Target, an N6-adenine methyltransferase: MNDKKNKFIVKNPENANFNQYWYSSKTIELLVNQTLQNGKICAFLSTPSVFYSIQDQQFLKNCFLFEYDNKFAKNNTNFIYFDFKNPQEIPVQYHNQFDFILIDPPFITRDVWEKYSEAAKIIGKKDQNNVLIANILASSIDENQQMLQELLCLKKRISRPLIPNLVYQYSFFSNYDHEELDAVNPEIGF

Starting design, a 65-residue minibinder: NFFEFYNFTEADKIILRSHTPRKLKFLEEIYEKLEKGEPLTEEQRIYLERHLIQRKRFAEDFARQ

Predicted structure:
Amino acid sequence: MNDKKNKFIVKNPENANFNQYWYSSKTIELLVNQTLQNGKICAFLSTPSVFYSIQDQQFLKNCFLFEYDNKFAKNNTNFIYFDFKNPQEIPVQYHNQFDFILIDPPFITRDVWEKYSEAAKIIGKKDQNNVLIANILASSIDENQQMLQELLCLKKRISRPLIPNLVYQYSFFSNYDHEELDAVNPEIGF
Amino acid sequence: NFFEFYNFTEADKIILRSHTPRKLKFLEEIYEKLEKGEPLTEEQRIYLERHLIQRKRFAEDFARQ
């Protein structure tokens, strides 16, 4: 993706009523690259900007958007209506399926993260001992570091997403290592 | 210090601790102008409005949990 603004961001204004603030175009590109490199069957929990920025049409067949806002369905068969308050209502065909999960809840409080963690544990691929083996990449504030470790075994990474209209700064959190996540994001510089 | 002078709540402090140093300095300059009665630039006004909205939204969620 060049220096031009991402087409999703241009077409889809942020909706403050849903607490929607988009990643920068370069952060979306980073997240698309993480998806392509670390997943084969991928779930996007409330991350439509990243989902709709994947250009590889063959890869997209294995990508699924879990989203509350039905305007992002766009007649896409891989759109799954998702109300985080009811993770047990996720249809059984999506249970134990995804080896990569991207998570960016609209709110950062514990009650919301507990529900998103339940959803991730339901849909995430597990090994023969029923241990979650899905790669998980998440964005949140540093204050949530201990909680995310407890809920999903996530570790704070050096890289940080840029979200231009969010007044506070997130970090990336993941349960897998990658050189892009373990380096300073040059768009931010720290 | 900035946190002491403006009696921020615990929810506010969580959000402020997550600010980058550059954004925190920008916010401090805004509060200094308000204290002195000086007018804000358009950029400062937009940022303050955004900050107050997001801070209020977080505080409401913080109180709910």

The site consisted mostly of target loops. Binder helix 1 and the loop after it lay against target I141, E143, V167 to Q169 and F190. Binder helix 3 ran from target Y21 and N165 to V167 across to a second patch, F107 to D111. All structures and effects on binding described here were computed, not measured.

## Step 1: D61G

Binder D61, in helix 3, rested against target F107. The predicted result of D61G was a neutral change, and it was not kept. Glycine only grazed target F107 and T109, and the pose shifted: binder R57 and Q65 lost contacts while binder S18 gained one with target Y168. Aspartate apparently contributed little here.

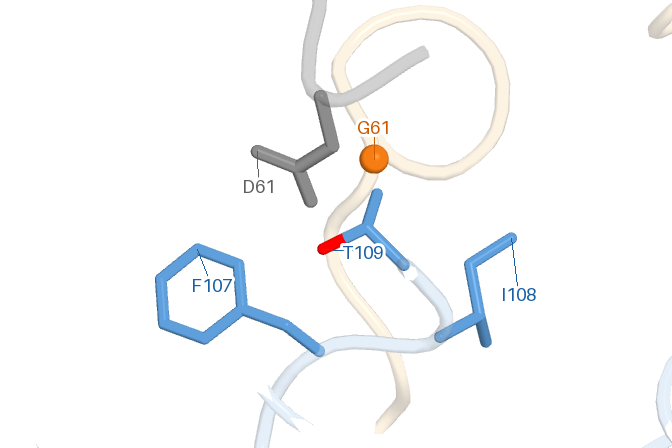
D61G near target F107, I108 and T109, with the old side chain gray, the new residue orange and target residues blue. Throughout, dashed lines are the polar contacts of just the one model drawn; a bond that most other predictions lack is treated as absent in the text.

## Step 2: R17K+S18R

In helix 1, binder R17 brushed target E143, while S18 sat against target I141 and shared a backbone hydrogen bond with target Q169. With R17K+S18R, the modelled complex seemed more loosely bound, and the pair was dropped. No reliable pose emerged. Arginine may have been too bulky at position 18, but this step did not separate the mutations.

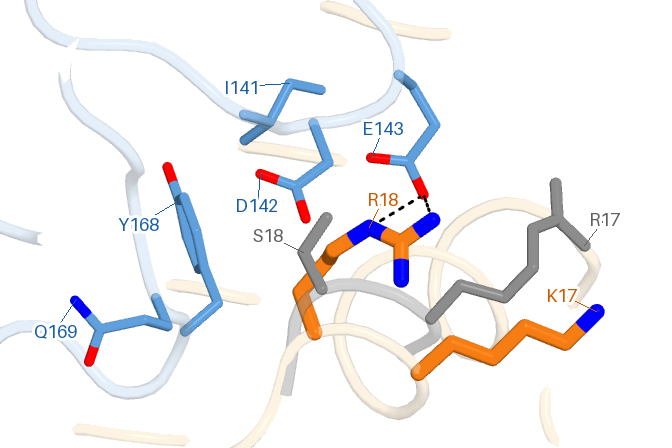
R17K+S18R with target I141, E143, Y168 and Q169.

## Step 3: D61Q

Binder D61, whose only partner was target F107, became glutamine. The D61Q form was predicted to perform far better than the working design and replaced it. Q61 contacted target F107, T109 and V112 and hydrogen-bonded to target D111. Binder R57, F58 and Q65 gained contacts too, although R57 left target F107 and binder R64 lost its salt bridge to D111. The longer, neutral side chain probably reached further and could donate a hydrogen bond to an acid that aspartate would repel.

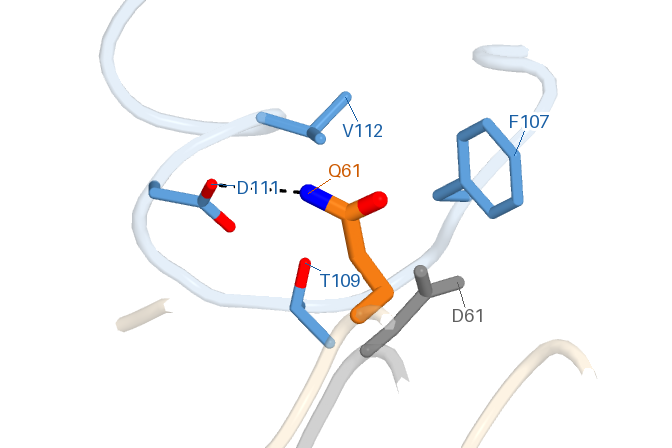
D61Q with target F107, T109, D111 and V112.

## Step 4: H19F+Y47F

Binder H19, in the loop after helix 1, and Y47, in helix 3, both leaned on target V167. The computed effect of H19F+Y47F was neutral, and the working design stood. Both phenylalanines retained V167, F19 added target Y168, and binder H51 also met V167. The polar groups of the original rings appeared dispensable.

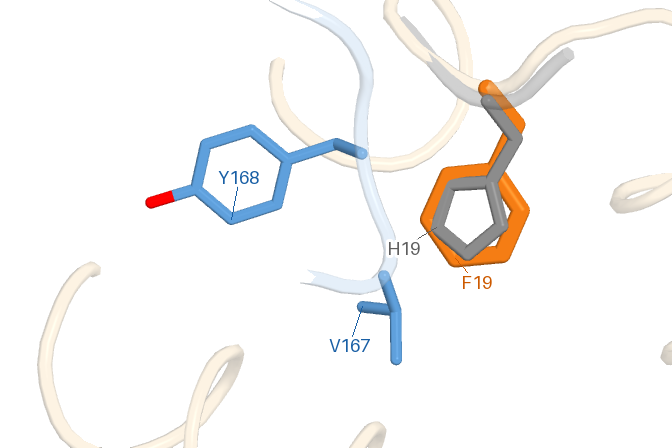
H19F beside target V167 and Y168.

## Step 5: T20M+Q61V

Binder loop residue T20 touched target Q169 and F190, and binder Q61 engaged target F107, T109, D111 and V112. With T20M+Q61V, the predicted complex seemed far more loosely bound, and neither mutation was kept. The binder could not be placed with confidence. Valine lacks the reach and amide of glutamine, and methionine may have crowded the loop; either could have been responsible.

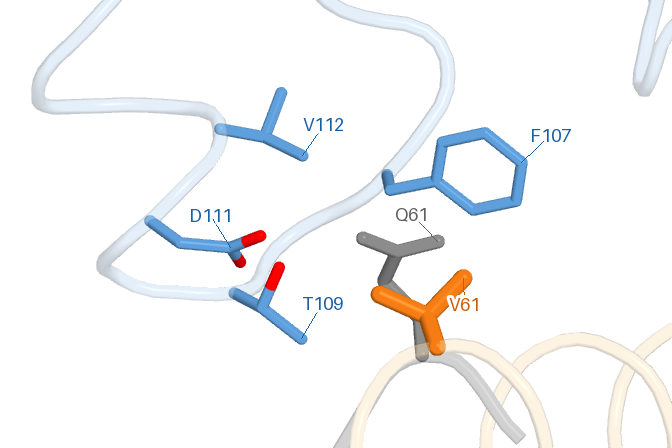
Q61V with target F107, T109, D111 and V112.

## Step 6: H19F+T20S

Binder H19 lay on target V167, and T20 on target Q169 and F190. The H19F+T20S form was predicted to perform far worse than the working design and was rejected. F19 still met V167, but S20 kept only F190, and binder Q61 lost target D111 and V112. Because H19F was tolerated in step 4, the missing threonine methyl group was the likelier cause, although T20S was not tested alone.

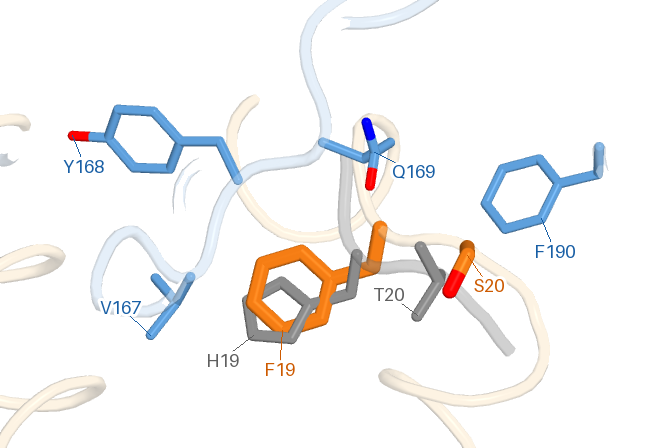
H19F+T20S with target V167, Y168, Q169 and F190.

## Step 7: S18T

Binder S18, against target I141 and paired with the backbone of target Q169, became threonine. The prediction for S18T was a large setback, so serine stayed. No dependable pose was obtained. Backbone pairing brings two chains close together, and there may have been no room for even one added methyl group.

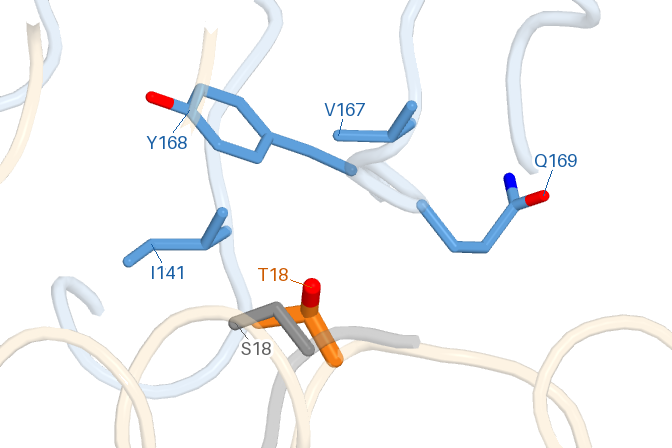
S18T among target I141, V167, Y168 and Q169.

## Step 8: R57N

Binder R57, in helix 3, touched target N17 and hydrogen-bonded to the backbones of target A16 and N17. With R57N, the modelled complex seemed just as tightly bound, and arginine was retained. N57 hydrogen-bonded to target N19 instead, so one polar contact plausibly stood in for the others.

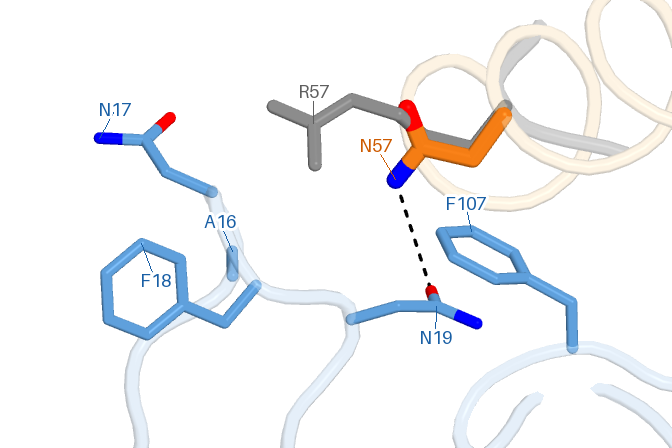
R57N near target A16, N17, N19 and F107.

## Step 9: S18D

Aspartate replaced binder S18, the partner of target I141 and Q169. The S18D form was computed to perform far worse than the working design and was discarded. Its placement was uncertain. The nearby target E143 may have repelled the new charge, but limited space would better explain why threonine also fared badly.

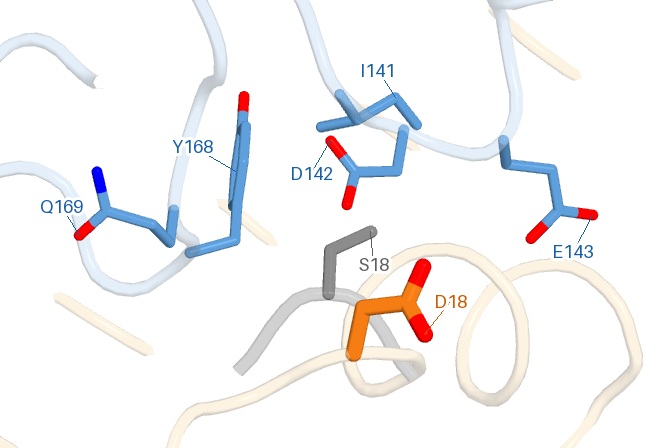
S18D laid onto the earlier design's pose, with target I141, D142, E143 and Q169.

## Step 10: I53S+F62W

In helix 3, binder I53 and F62 only skimmed target Y21 and T109, respectively. I53S+F62W amounted to a neutral change in the prediction and was not adopted. S53 had no stable partner, and W62 stayed marginal to T109. Binder R57 gained target N19, while binder Q61 lost target V112. Both mutated positions seemed peripheral.

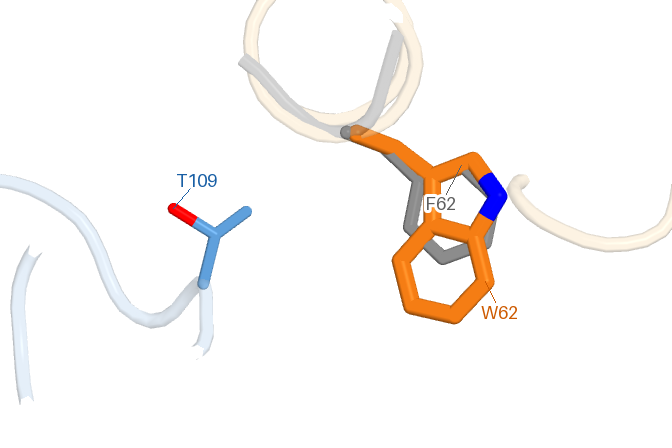
F62W beside target T109.

## Step 11: H51F

Binder H51, in helix 3, made only glancing contact with target V167. With H51F, the predicted complex seemed more tightly bound, and this became the working design. F51 settled against V167, and binder R57 gained a hydrogen bond to target N17, although binder I14 lost target E143. A nonpolar ring probably suited the valine better than the more polar histidine did.

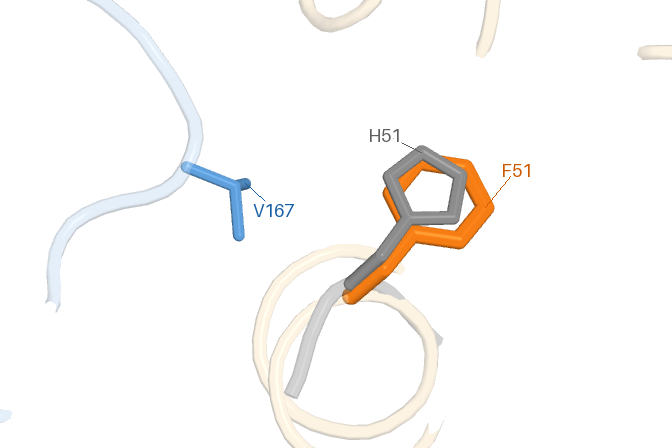
H51F beside target V167.

## Step 12: F3I+F5S

Binder F3 and F5, in the N-terminal loop, had no lasting contact with the target. The F3I+F5S form was predicted to perform better than the working design, and both mutations were carried forward. Neither new residue engaged the target, so the contacts did not explain the gain, and neither mutation could be credited alone.

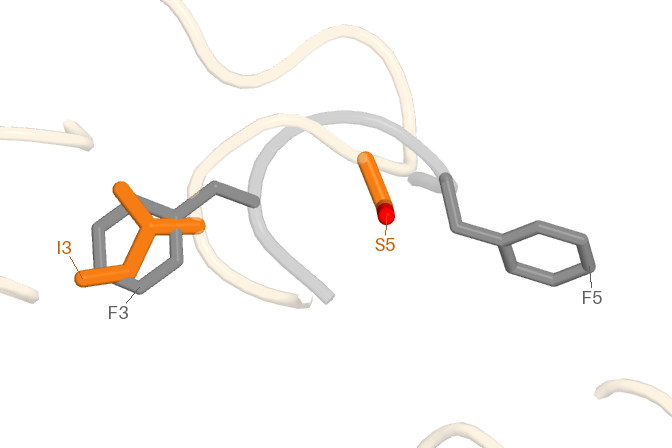
F3I+F5S, with no target residue close enough to be drawn.

## Step 13: Q61D+F62R

Binder Q61 engaged target F107, T109, D111 and V112, while F62 grazed target T109. The computed outcome for Q61D+F62R was a large setback, and the pair was dropped. D61 retained only F107, R62 remained marginal, and binder Q65 lost its hydrogen bond to the D111 backbone. This mirrored step 3, pointing to the loss of glutamine, though F62R may have contributed.

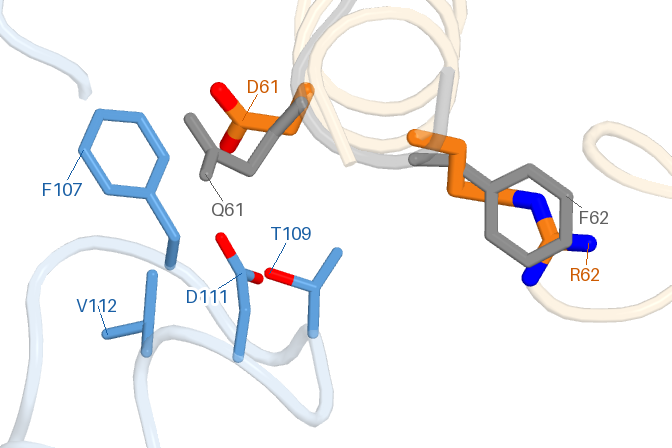
Q61D+F62R with target F107, T109, D111 and V112.

## Step 14: R17K

In the working design, binder R17 now lay against target E143 and formed a salt bridge with it. With R17K, the modelled complex seemed far more loosely bound, so arginine stayed. K17 scarcely reached E143, which instead hydrogen-bonded to binder S18. Positive charge alone was apparently insufficient; the length and forked guanidinium group of arginine probably mattered.

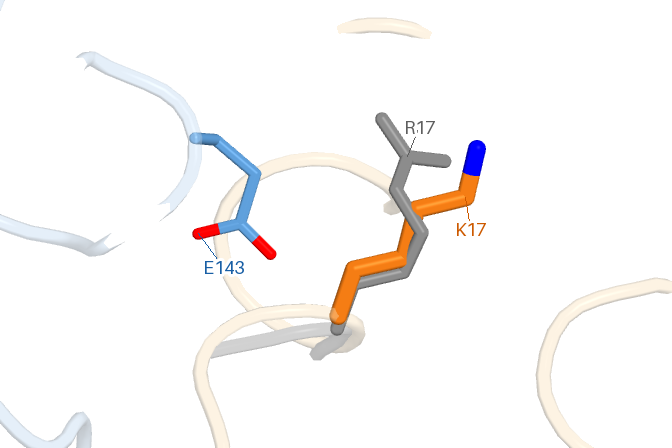
R17K beside target E143.

## Step 15: I15L

Binder I15, in helix 1, rested on target Y168. The I15L form was predicted to perform far worse than the working design and was rejected. Leucine still touched Y168, so the contacts did not account for the drop. The β-branched shape of isoleucine may have fitted more closely.

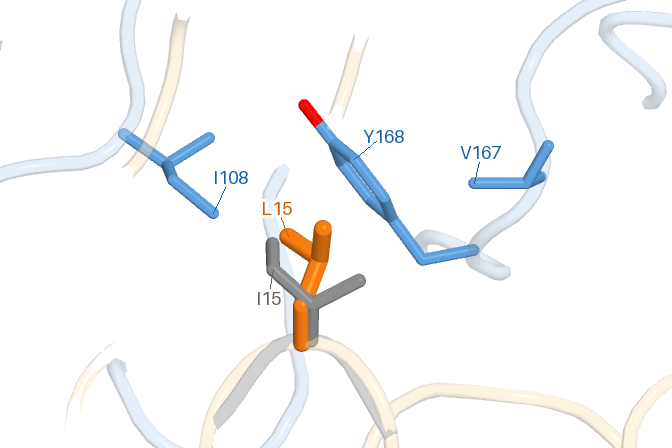
I15L near target I108, V167 and Y168.

## Step 16: R17M+F62W

Binder R17 was salt-bridged to target E143, and F62 lay at the edge of target T109. The prediction for R17M+F62W was a large setback, and neither was kept. M17 and W62 only brushed those partners, and binder Q61 lost target V112. Since F62W was tolerated in step 10, the lost salt bridge was the likelier cause.

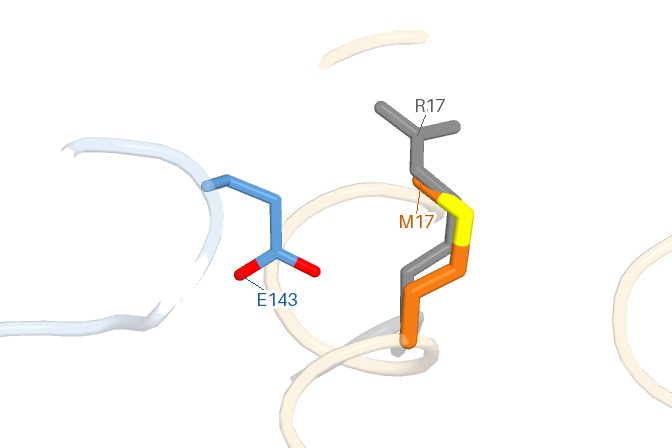
R17M beside target E143.

## Step 17: H19M

Binder H19, on target V167, became methionine. With H19M, the computed complex seemed just as tightly bound, and the working design was unchanged. M19 lay on target Y168 instead. As in step 4, this loop position seemed to accept different large side chains.

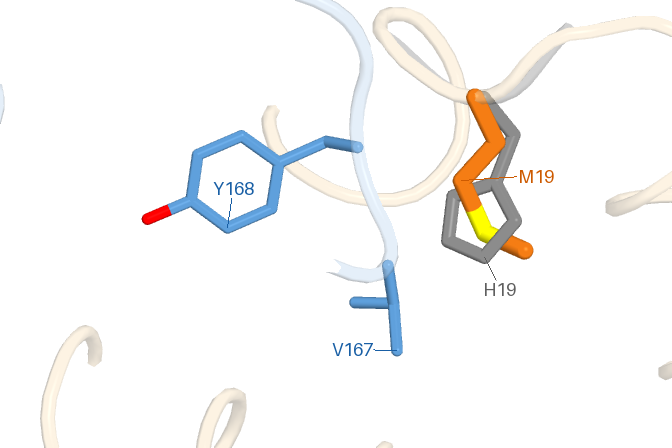
H19M beside target V167 and Y168.

## Step 18: R17N+K23F

Binder R17 paired with target E143, and K23, in helix 2, hydrogen-bonded to the backbone of target L166. The R17N+K23F form was predicted to perform far worse than the working design and was discarded. The asparagine hardly reached E143, and F23 found no stable partner. New contacts from binder H19 and Q65 evidently did not compensate. Losing the salt bridge may have sufficed, leaving the cost of K23F unresolved.

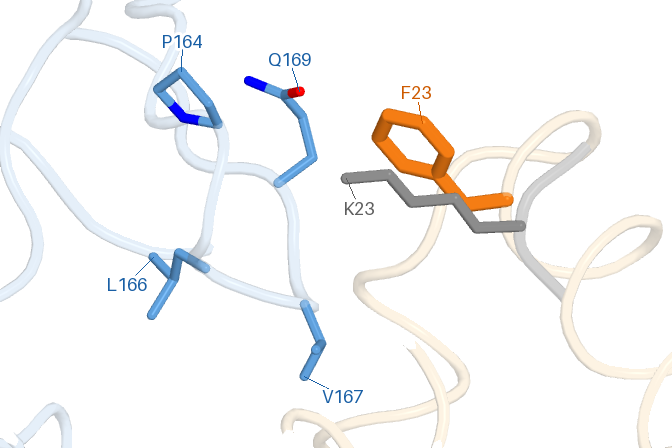
K23F near target P164, L166, V167 and Q169.

## Final design

The best design carried F3I+F5S+H51F+D61Q. It was predicted to bind far better than the start, with a confidently modelled interface.

Final sequence: NFIESYNFTEADKIILRSHTPRKLKFLEEIYEKLEKGEPLTEEQRIYLERFLIQRKRFAEQFARQ

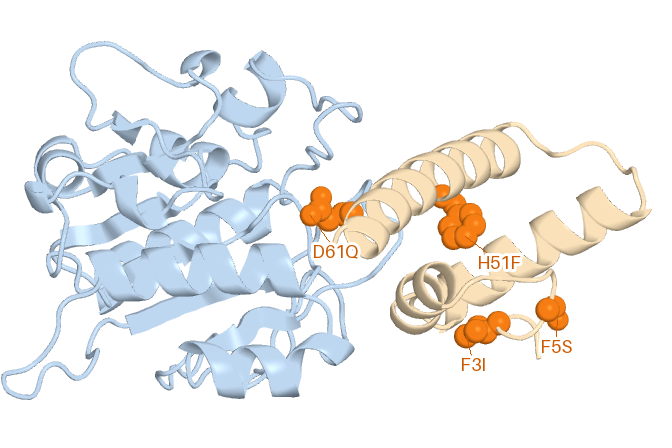
The whole final complex, with the target pale blue, the binder pale orange and side chains that differ from the start as orange spheres.

The predictions favored a binder that held three neighboring patches. At target F107 to V112, they favored glutamine at binder position 61, long enough to span the patch and able to hydrogen-bond to target D111. Around target V167 and Y168, they favored a nonpolar ring at binder position 51 and isoleucine at 15. Toward target I141, E143 and Q169, they favored arginine at binder position 17, a small serine at 18 and, less certainly, threonine at 20. Binder R50, Q54, F58 and Q65 also lined the interface but were never varied.

Binder positions 19, 47, 53, 57 and 62 tolerated at least one substitution. The choices to avoid, by these predictions, were a short or acidic residue at 61, a side chain larger than serine at 18, and even the conservative-looking mutations R17K and I15L.